# Nanobody designs against a DUF2442 domain-containing protein

The target was a DUF2442 domain-containing protein from Lentzea albidocapillata.

Target sequence: MTSAQETTNQPQQRRRIECKDALGRARTLEVFLNDEGRLCLSVPVGGSAQLDWFDVDVLSAYVDVLRRQMPGTGAW

Starting nanobody, numbered sequentially: QVQLVESGGGLVQPGGSLRLSCAASGITGDILLMGWYRQAPGKQRELVARSSSGGYTKYADSVKGRFTISRDNDKSTVYLQMNSLKPEDTAVYYCNIDYWDDDSGTFEDSWGQGTQVTVSS

The two are predicted to dock like this:
Amino acid sequence: MTSAQETTNQPQQRRRIECKDALGRARTLEVFLNDEGRLCLSVPVGGSAQLDWFDVDVLSAYVDVLRRQMPGTGAW
Amino acid sequence: QVQLVESGGGLVQPGGSLRLSCAASGITGDILLMGWYRQAPGKQRELVARSSSGGYTKYADSVKGRFTISRDNDKSTVYLQMNSLKPEDTAVYYCNIDYWDDDSGTFEDSWGQGTQVTVSS
């Protein structure tokens, strides 16, 4: 893990996705790679993020592009 | 350089229709979301419609049943068909894309310049 920088805090390195918490309140889920090259999900307070089909598709697309940047994985 | 070219706005009578187009060029990567937002004078910009890469759509409640978003992935173009237009739809309409840039390895966000839609008798 020799090249990691504080880039995970930049807007260009993370995305927010609309969701609901366990009480049905409108919240956001955040997805990014951390400095160690691990994919992270920042979930709402309470630890639950409920997504509809639109937001599942959005999450899937974000994960797919981020996965290509993870260390030790070849680009496909 | 990424460019968004919007067209299709104008003046129309209540009950009329307009079709907005937004063509994106210069993208070297994956277009993840495409959408339309609008802003009326003195109001905050609000979401009108979004289309995910898998073809799912989301609409503002005020336009459901009247507006239809569609996209042509081969042309990197998103459309907004606006039917049964009302004076309340008067606003500047902005195209927005959310994309992954293969050259920089980053998420990017681009906005069009906006196109005026005016619904007036």

All structures and binding effects described here came from computer prediction, and none was measured.

## CDR1 and the CDR3 loop

The first design carried the nanobody mutations L32R and G105S, and predicted binding was reduced. L32 had rested against target Y62, whereas arginine found no stable partner, suggesting that this spot suited a nonpolar side chain. S105 gained a backbone hydrogen bond to target Q13, but nanobody D30, W100 and F107 each lost some packing.

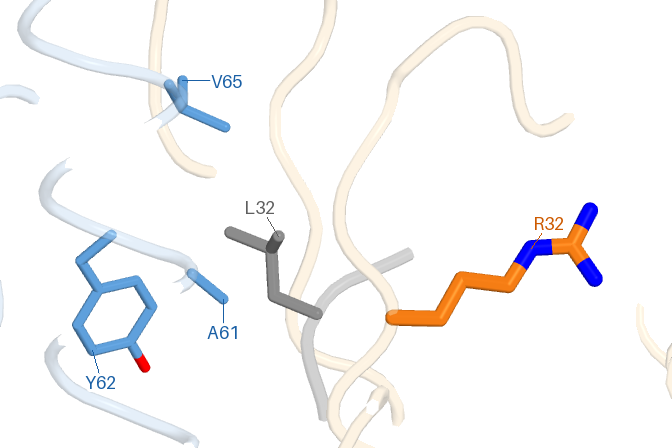
L32R near target A61, Y62 and V65, with the old side chain gray, the new one orange and target residues blue. Here and below, any dashes link polar atoms that lie close in one sampled model; a bond that most other predictions lack is treated as absent in the text.

With T57V, G105V, T106I and E108D, predicted binding was essentially unchanged. V105 reached target Q13 and Q69, I106 still lay against target Q12, and position 57 stayed peripheral. The shorter D108 lost a hydrogen bond to target Q12 but kept its backbone bond to R15.

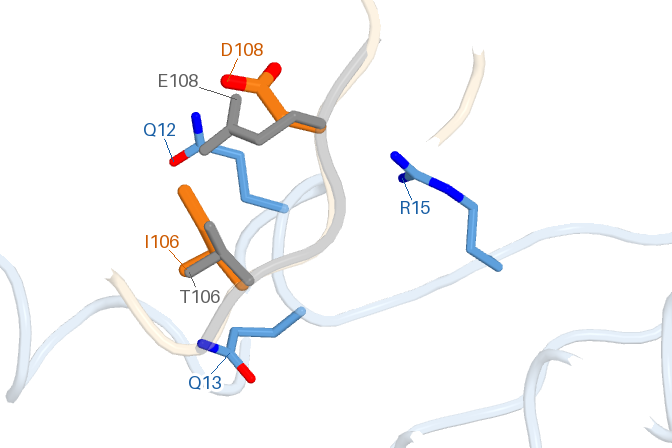
T106I and E108D with target Q12, Q13 and R15.

D30Y with R50Y came out behind the starting design in the prediction. D30 had touched target V65 and formed a salt bridge with R68, both of which the uncharged tyrosine only grazed. Y50 lay against target F54 as arginine had, so the clearer local loss was at position 30.

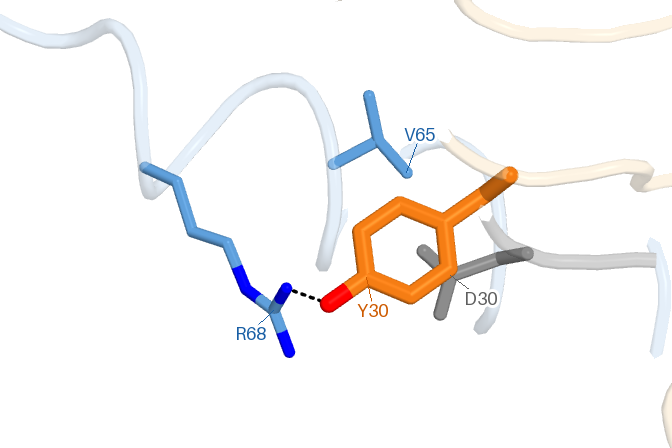
D30Y beside target V65 and R68.

L33I and G105L were predicted to improve binding, and this design became the running best. In CDR1, I33 kept leucine's contact with target V58 but gave up F54. L105 made a backbone hydrogen bond to target Q13, which glycine had only brushed. Since serine and valine had made that bond too, it did not explain the gain by itself.

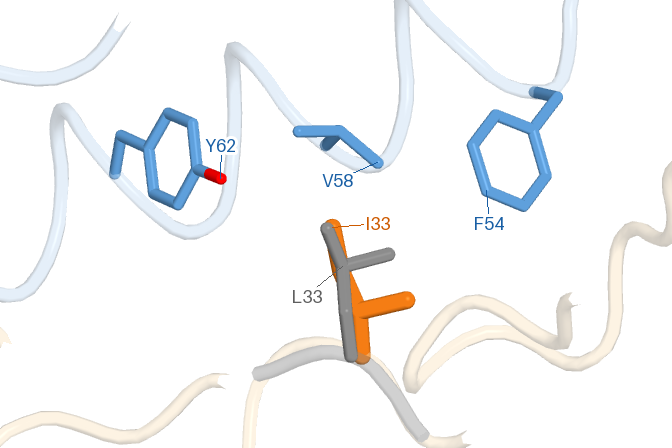
L33I among target F54, V58 and Y62.

Predicted affinity held level with I33L, S53K, L105G and E108Q, so the running best stayed. L33 regained target F54, G105 lost the bond to target Q13, and K53 and Q108 behaved like the residues they replaced. Nanobody L32 gained packing against target A61 and V65, which may have offset the reversal of the previous mutations.

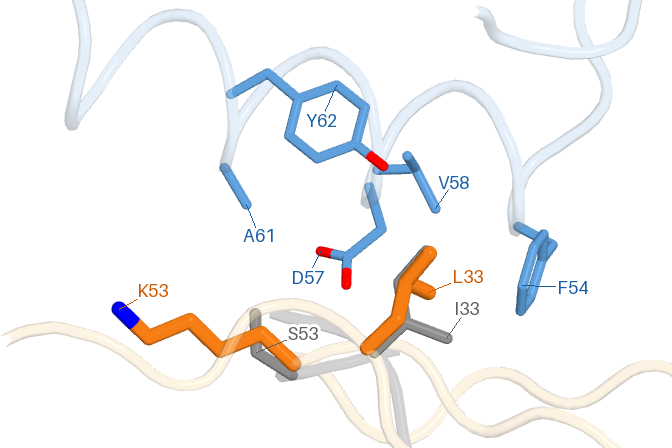
I33L and S53K near target F54, D57, V58, A61 and Y62.

## Around target R15, Y62 and D57

D98V and F107Y were predicted to weaken binding greatly. In CDR3, D98 had formed a salt bridge with target R15 and a hydrogen bond with Y62, and valine's side chain could make neither. F107 had spanned target Q12 to R15 as well as Y62, V65 and L66. The nanobody shifted on the target, leaving Y107 against only A61, Y62 and V65.

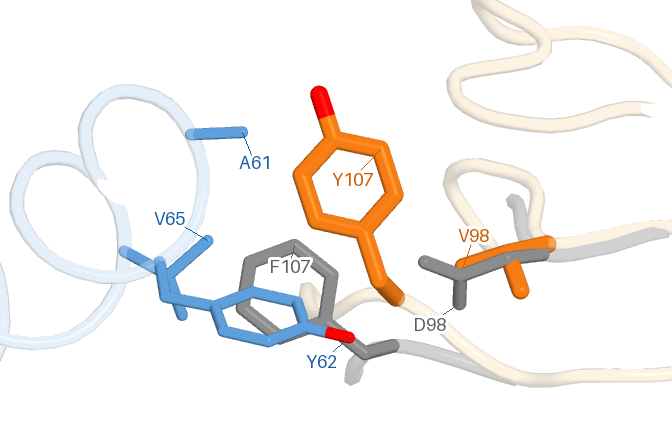
F107Y and D98V with target A61, Y62 and V65, the old binder laid onto the new pose.

Combining L32V, S53T, Y56W and T57Y left predicted binding about the same. V32 touched target V58 and A61 in addition to Y62, and T53 gained a backbone hydrogen bond to target D57. W56 covered target W53, F54 and D57 just as tyrosine had, while Y57 remained at the edge. These added contacts brought no net benefit.

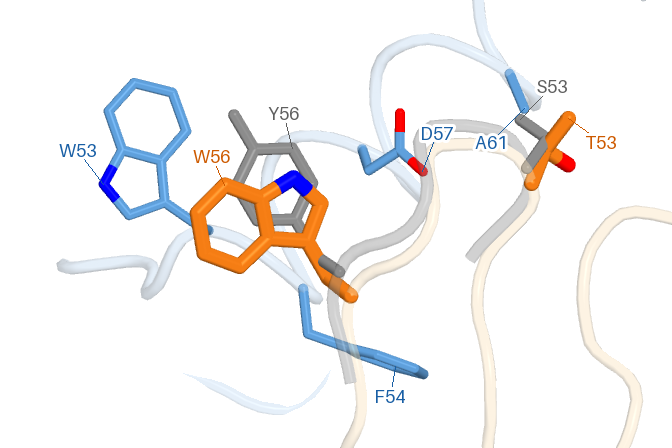
Y56W and S53T near target W53, F54, D57 and A61.

Predicted affinity fell sharply with D98T and F107R, and the nanobody could not be placed reliably. New contacts were therefore unknown. Removing the acid that paired with target R15, while bringing a positive charge near that same arginine, plausibly made the surfaces incompatible.

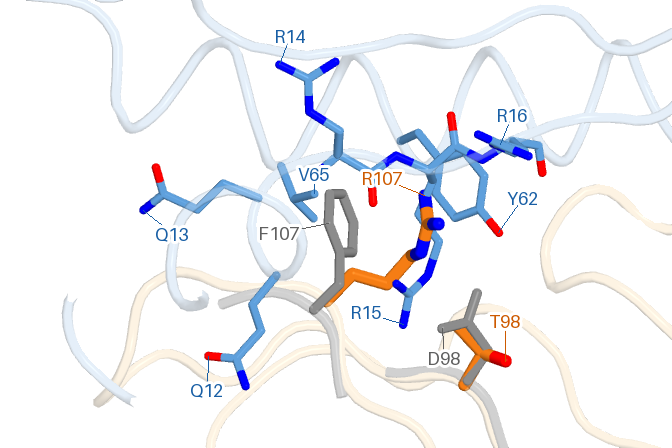
F107R and D98T laid onto the earlier design's pose, with target Q12 to R16, Y62 and V65.

S53P with E108D came out ahead in the prediction and became the running best. In CDR2, S53 had only skimmed target D57 and A61, whereas proline's nonpolar ring settled against V58 and A61. Nanobody L32 also gained A61, and D108 kept the backbone bond to target R15. Proline, which can also stiffen a loop, was the likelier contributor, though it was not tested alone.

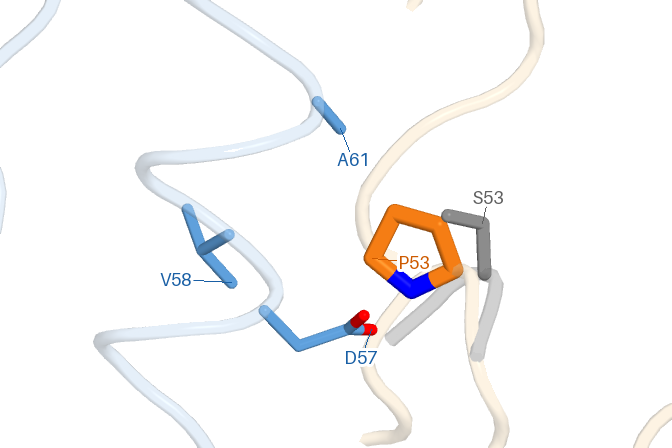
S53P beside target D57, V58 and A61.

## CDR3 and the target's N-terminus

Predicted affinity rose with L32I, S104T, L105R and F107W, which were all carried forward. W107 retained phenylalanine's packing against target Q13, R15, Y62, V65 and L66, lost R14, and moved its backbone hydrogen bond from Q12 to Q13. R105 gave up leucine's bond to target Q13 and hovered near the N-terminus, I32 matched leucine's contacts, and T104 had no steady partner.

Nanobody W100 now reached target A4 and T8, and nanobody T106 reached T7, although P53's packing loosened. This hold on the N-terminal helix may have driven the gain.

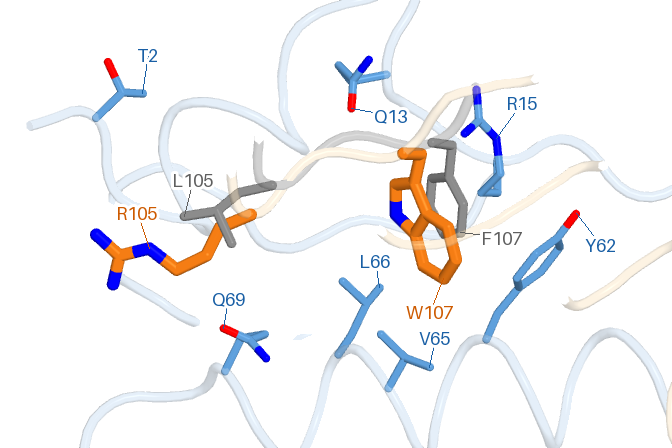
F107W and L105R with target T2, Q13, R15, Y62, V65, L66 and Q69.

S51F, S52M, Y56H and D98Q together were predicted to impair binding severely. F51 found no lasting contact, M52 lost serine's hydrogen bond to target D57, and the smaller H56 no longer covered that residue. Neutral Q98 still bonded to target Y62 but could not form the R15 salt bridge. Polar contacts were thus lost in both CDR2 and CDR3.

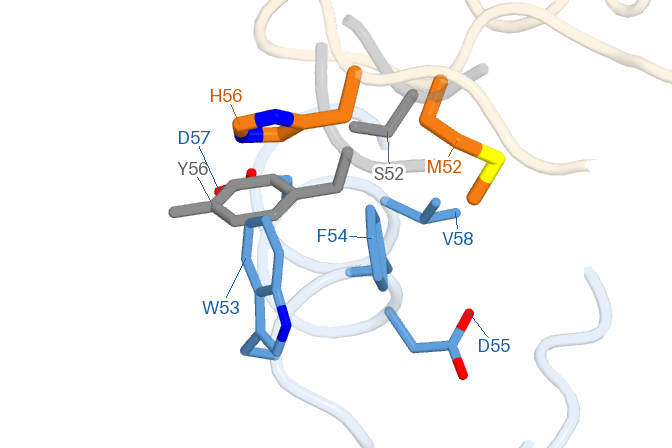
Y56H and S52M near target W53, F54, D55, D57 and V58.

R105G with W107Y reduced predicted binding. Y107 still lay against target R15, Y62, V65 and L66, and hydrogen-bonded to the backbones of Q12 and Y62, but lost Q13. G105 no longer approached the target's N-terminus, and nanobody W100 and T106 released target A4, T7 and T8, supporting a role for that helix.

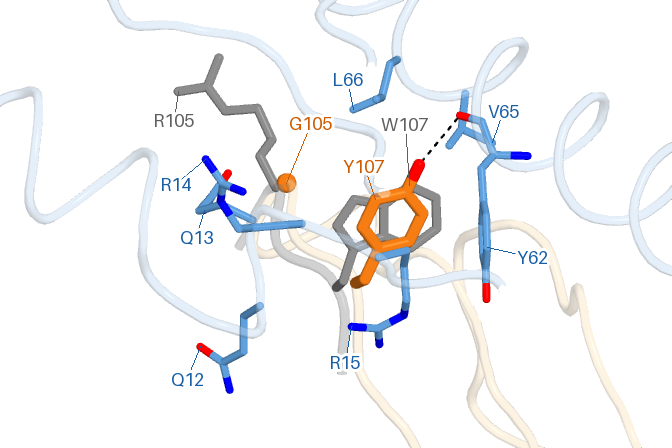
W107Y and R105G with target Q12 to R15, Y62, V65 and L66.

The design with P53E and W100F fell behind the running best in the prediction. W100 had bridged target A4 and T8 to V65 and Q69, but the smaller phenylalanine reached only V65 and Q69. E53 made little contact, and its charge may have been unwelcome near target D57.

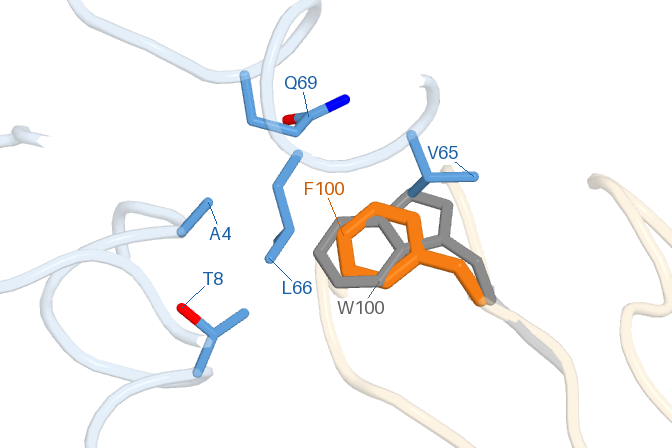
W100F among target A4, T8, V65, L66 and Q69.

## Charged and aromatic contacts across the loops

D30R, S52N, D98E and W107V lowered predicted affinity steeply. V107 retained only target R15 and Y62, and E98 lost the R15 salt bridge despite keeping its charge, suggesting that geometry mattered too. R30 switched its salt bridge from target R68 to D64. N52 still bonded to target D57, but nanobody G54 and Y56 lost their hold on it.

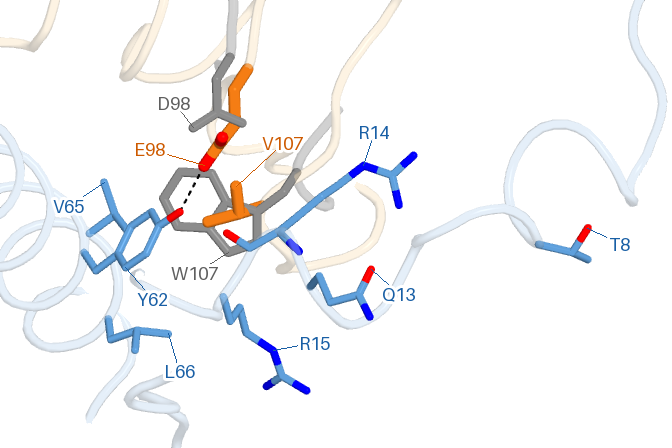
W107V and D98E with target T8, Q13 to R15, Y62, V65 and L66.

Predicted binding was greatly reduced by D30A, Y56I, T57W and W100L. L100 touched only target V65, giving up tryptophan's reach to A4, T8 and Q69, and A30 lost the salt bridge to target R68. I56 preserved tyrosine's partners and W57 stayed peripheral, making position 100 a likely source of the drop.

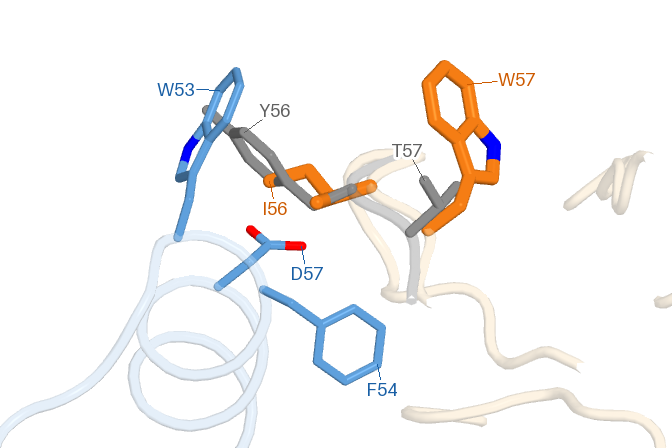
Y56I and T57W near target W53, F54 and D57.

Pairing D30A with R105K made no appreciable difference to predicted binding. A30 again lost target R68. K105 engaged the target more closely than arginine had, lying against T2 and A4 and hydrogen-bonding to T7 and Q69. Either the salt bridge mattered little or lysine compensated for it, and neither mutation was kept.

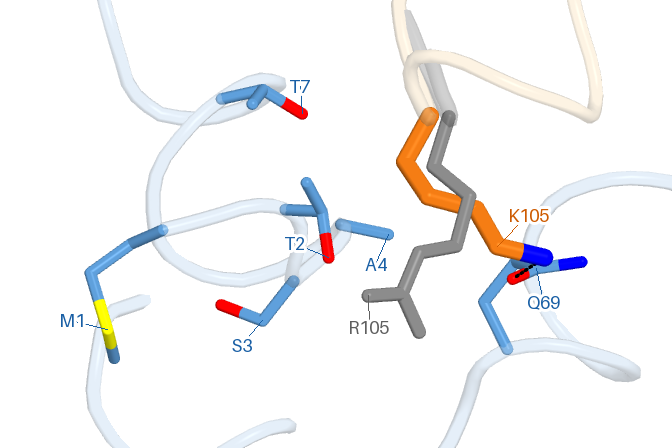
R105K beside target M1 to A4, T7 and Q69.

I33F, G54F, G55P and D98R came out far behind in the prediction. R98 kept the hydrogen bond to target Y62 but set a positive charge beside R15, probably turning attraction into repulsion. F33 lost isoleucine's close fit against target V58. In CDR2, position 54 kept its backbone bond to target D57, while P55 had no stable contact.

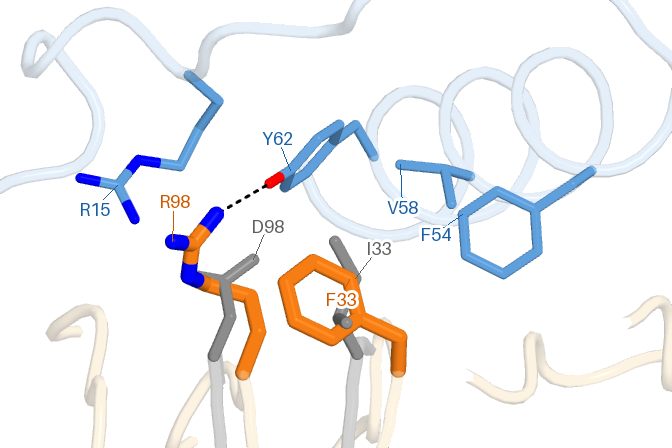
D98R and I33F with target R15, F54, V58 and Y62.

S52D and W107K were predicted to weaken binding drastically, and no trustworthy bound structure emerged. Judging from the running best, aspartate would have faced target D57, serine's former partner, while lysine would have replaced a broad ring next to target R15. Both like-charge pairings were plausible causes.

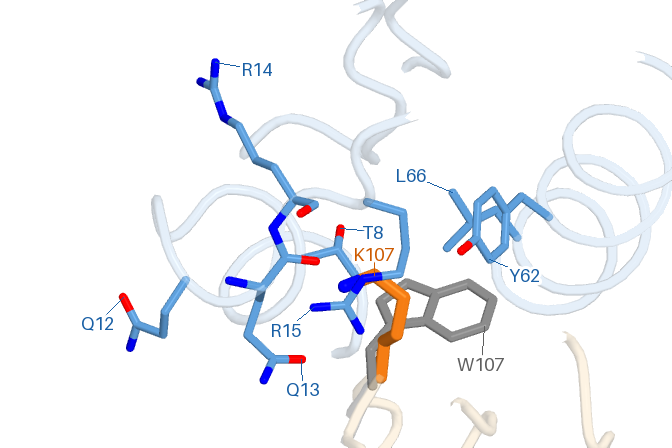
W107K laid onto the earlier design's pose, with target T8, Q12 to R15, Y62 and L66.

## What the predictions favored

The best design overall differed from the start by L32I, L33I, S53P, S104T, G105R, F107W and E108D. Its predicted binding was much improved, and its interface was modelled with confidence.

Final sequence: QVQLVESGGGLVQPGGSLRLSCAASGITGDIIIMGWYRQAPGKQRELVARSSPGGYTKYADSVKGRFTISRDNDKSTVYLQMNSLKPEDTAVYYCNIDYWDDDTRTWDDSWGQGTQVTVSS

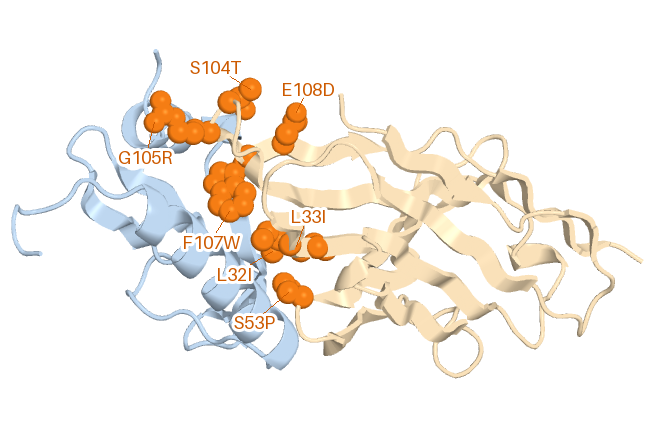
The final complex, with the target pale blue, the nanobody pale orange and side chains that differ from the start as orange spheres.

In CDR3, the predictions favored aspartate at 98 to hold target R15 and Y62, tryptophan at 100 to span the N-terminal helix and V65, and tryptophan or phenylalanine at 107 against R15, Y62, V65 and L66. Every design that replaced D98 fared far worse, though always alongside other mutations.

In CDR1, aliphatic side chains at 32 and 33 suited target V58, A61 and Y62. In CDR2, the favored arrangement had S52 and G54 bonding to target D57, proline at 53, a large aromatic at 56 over target W53 and F54, and K58 paired with target D52 and D55, although K58 was never varied. Nanobody positions 57, 105 and 108 accepted several side chains.

The predictions argued against arginine at 32, smaller side chains at 100, and tyrosine or nonaromatic residues at 107. Above all, they disfavored designs that put positive charge near target R15 or negative charge near target D57.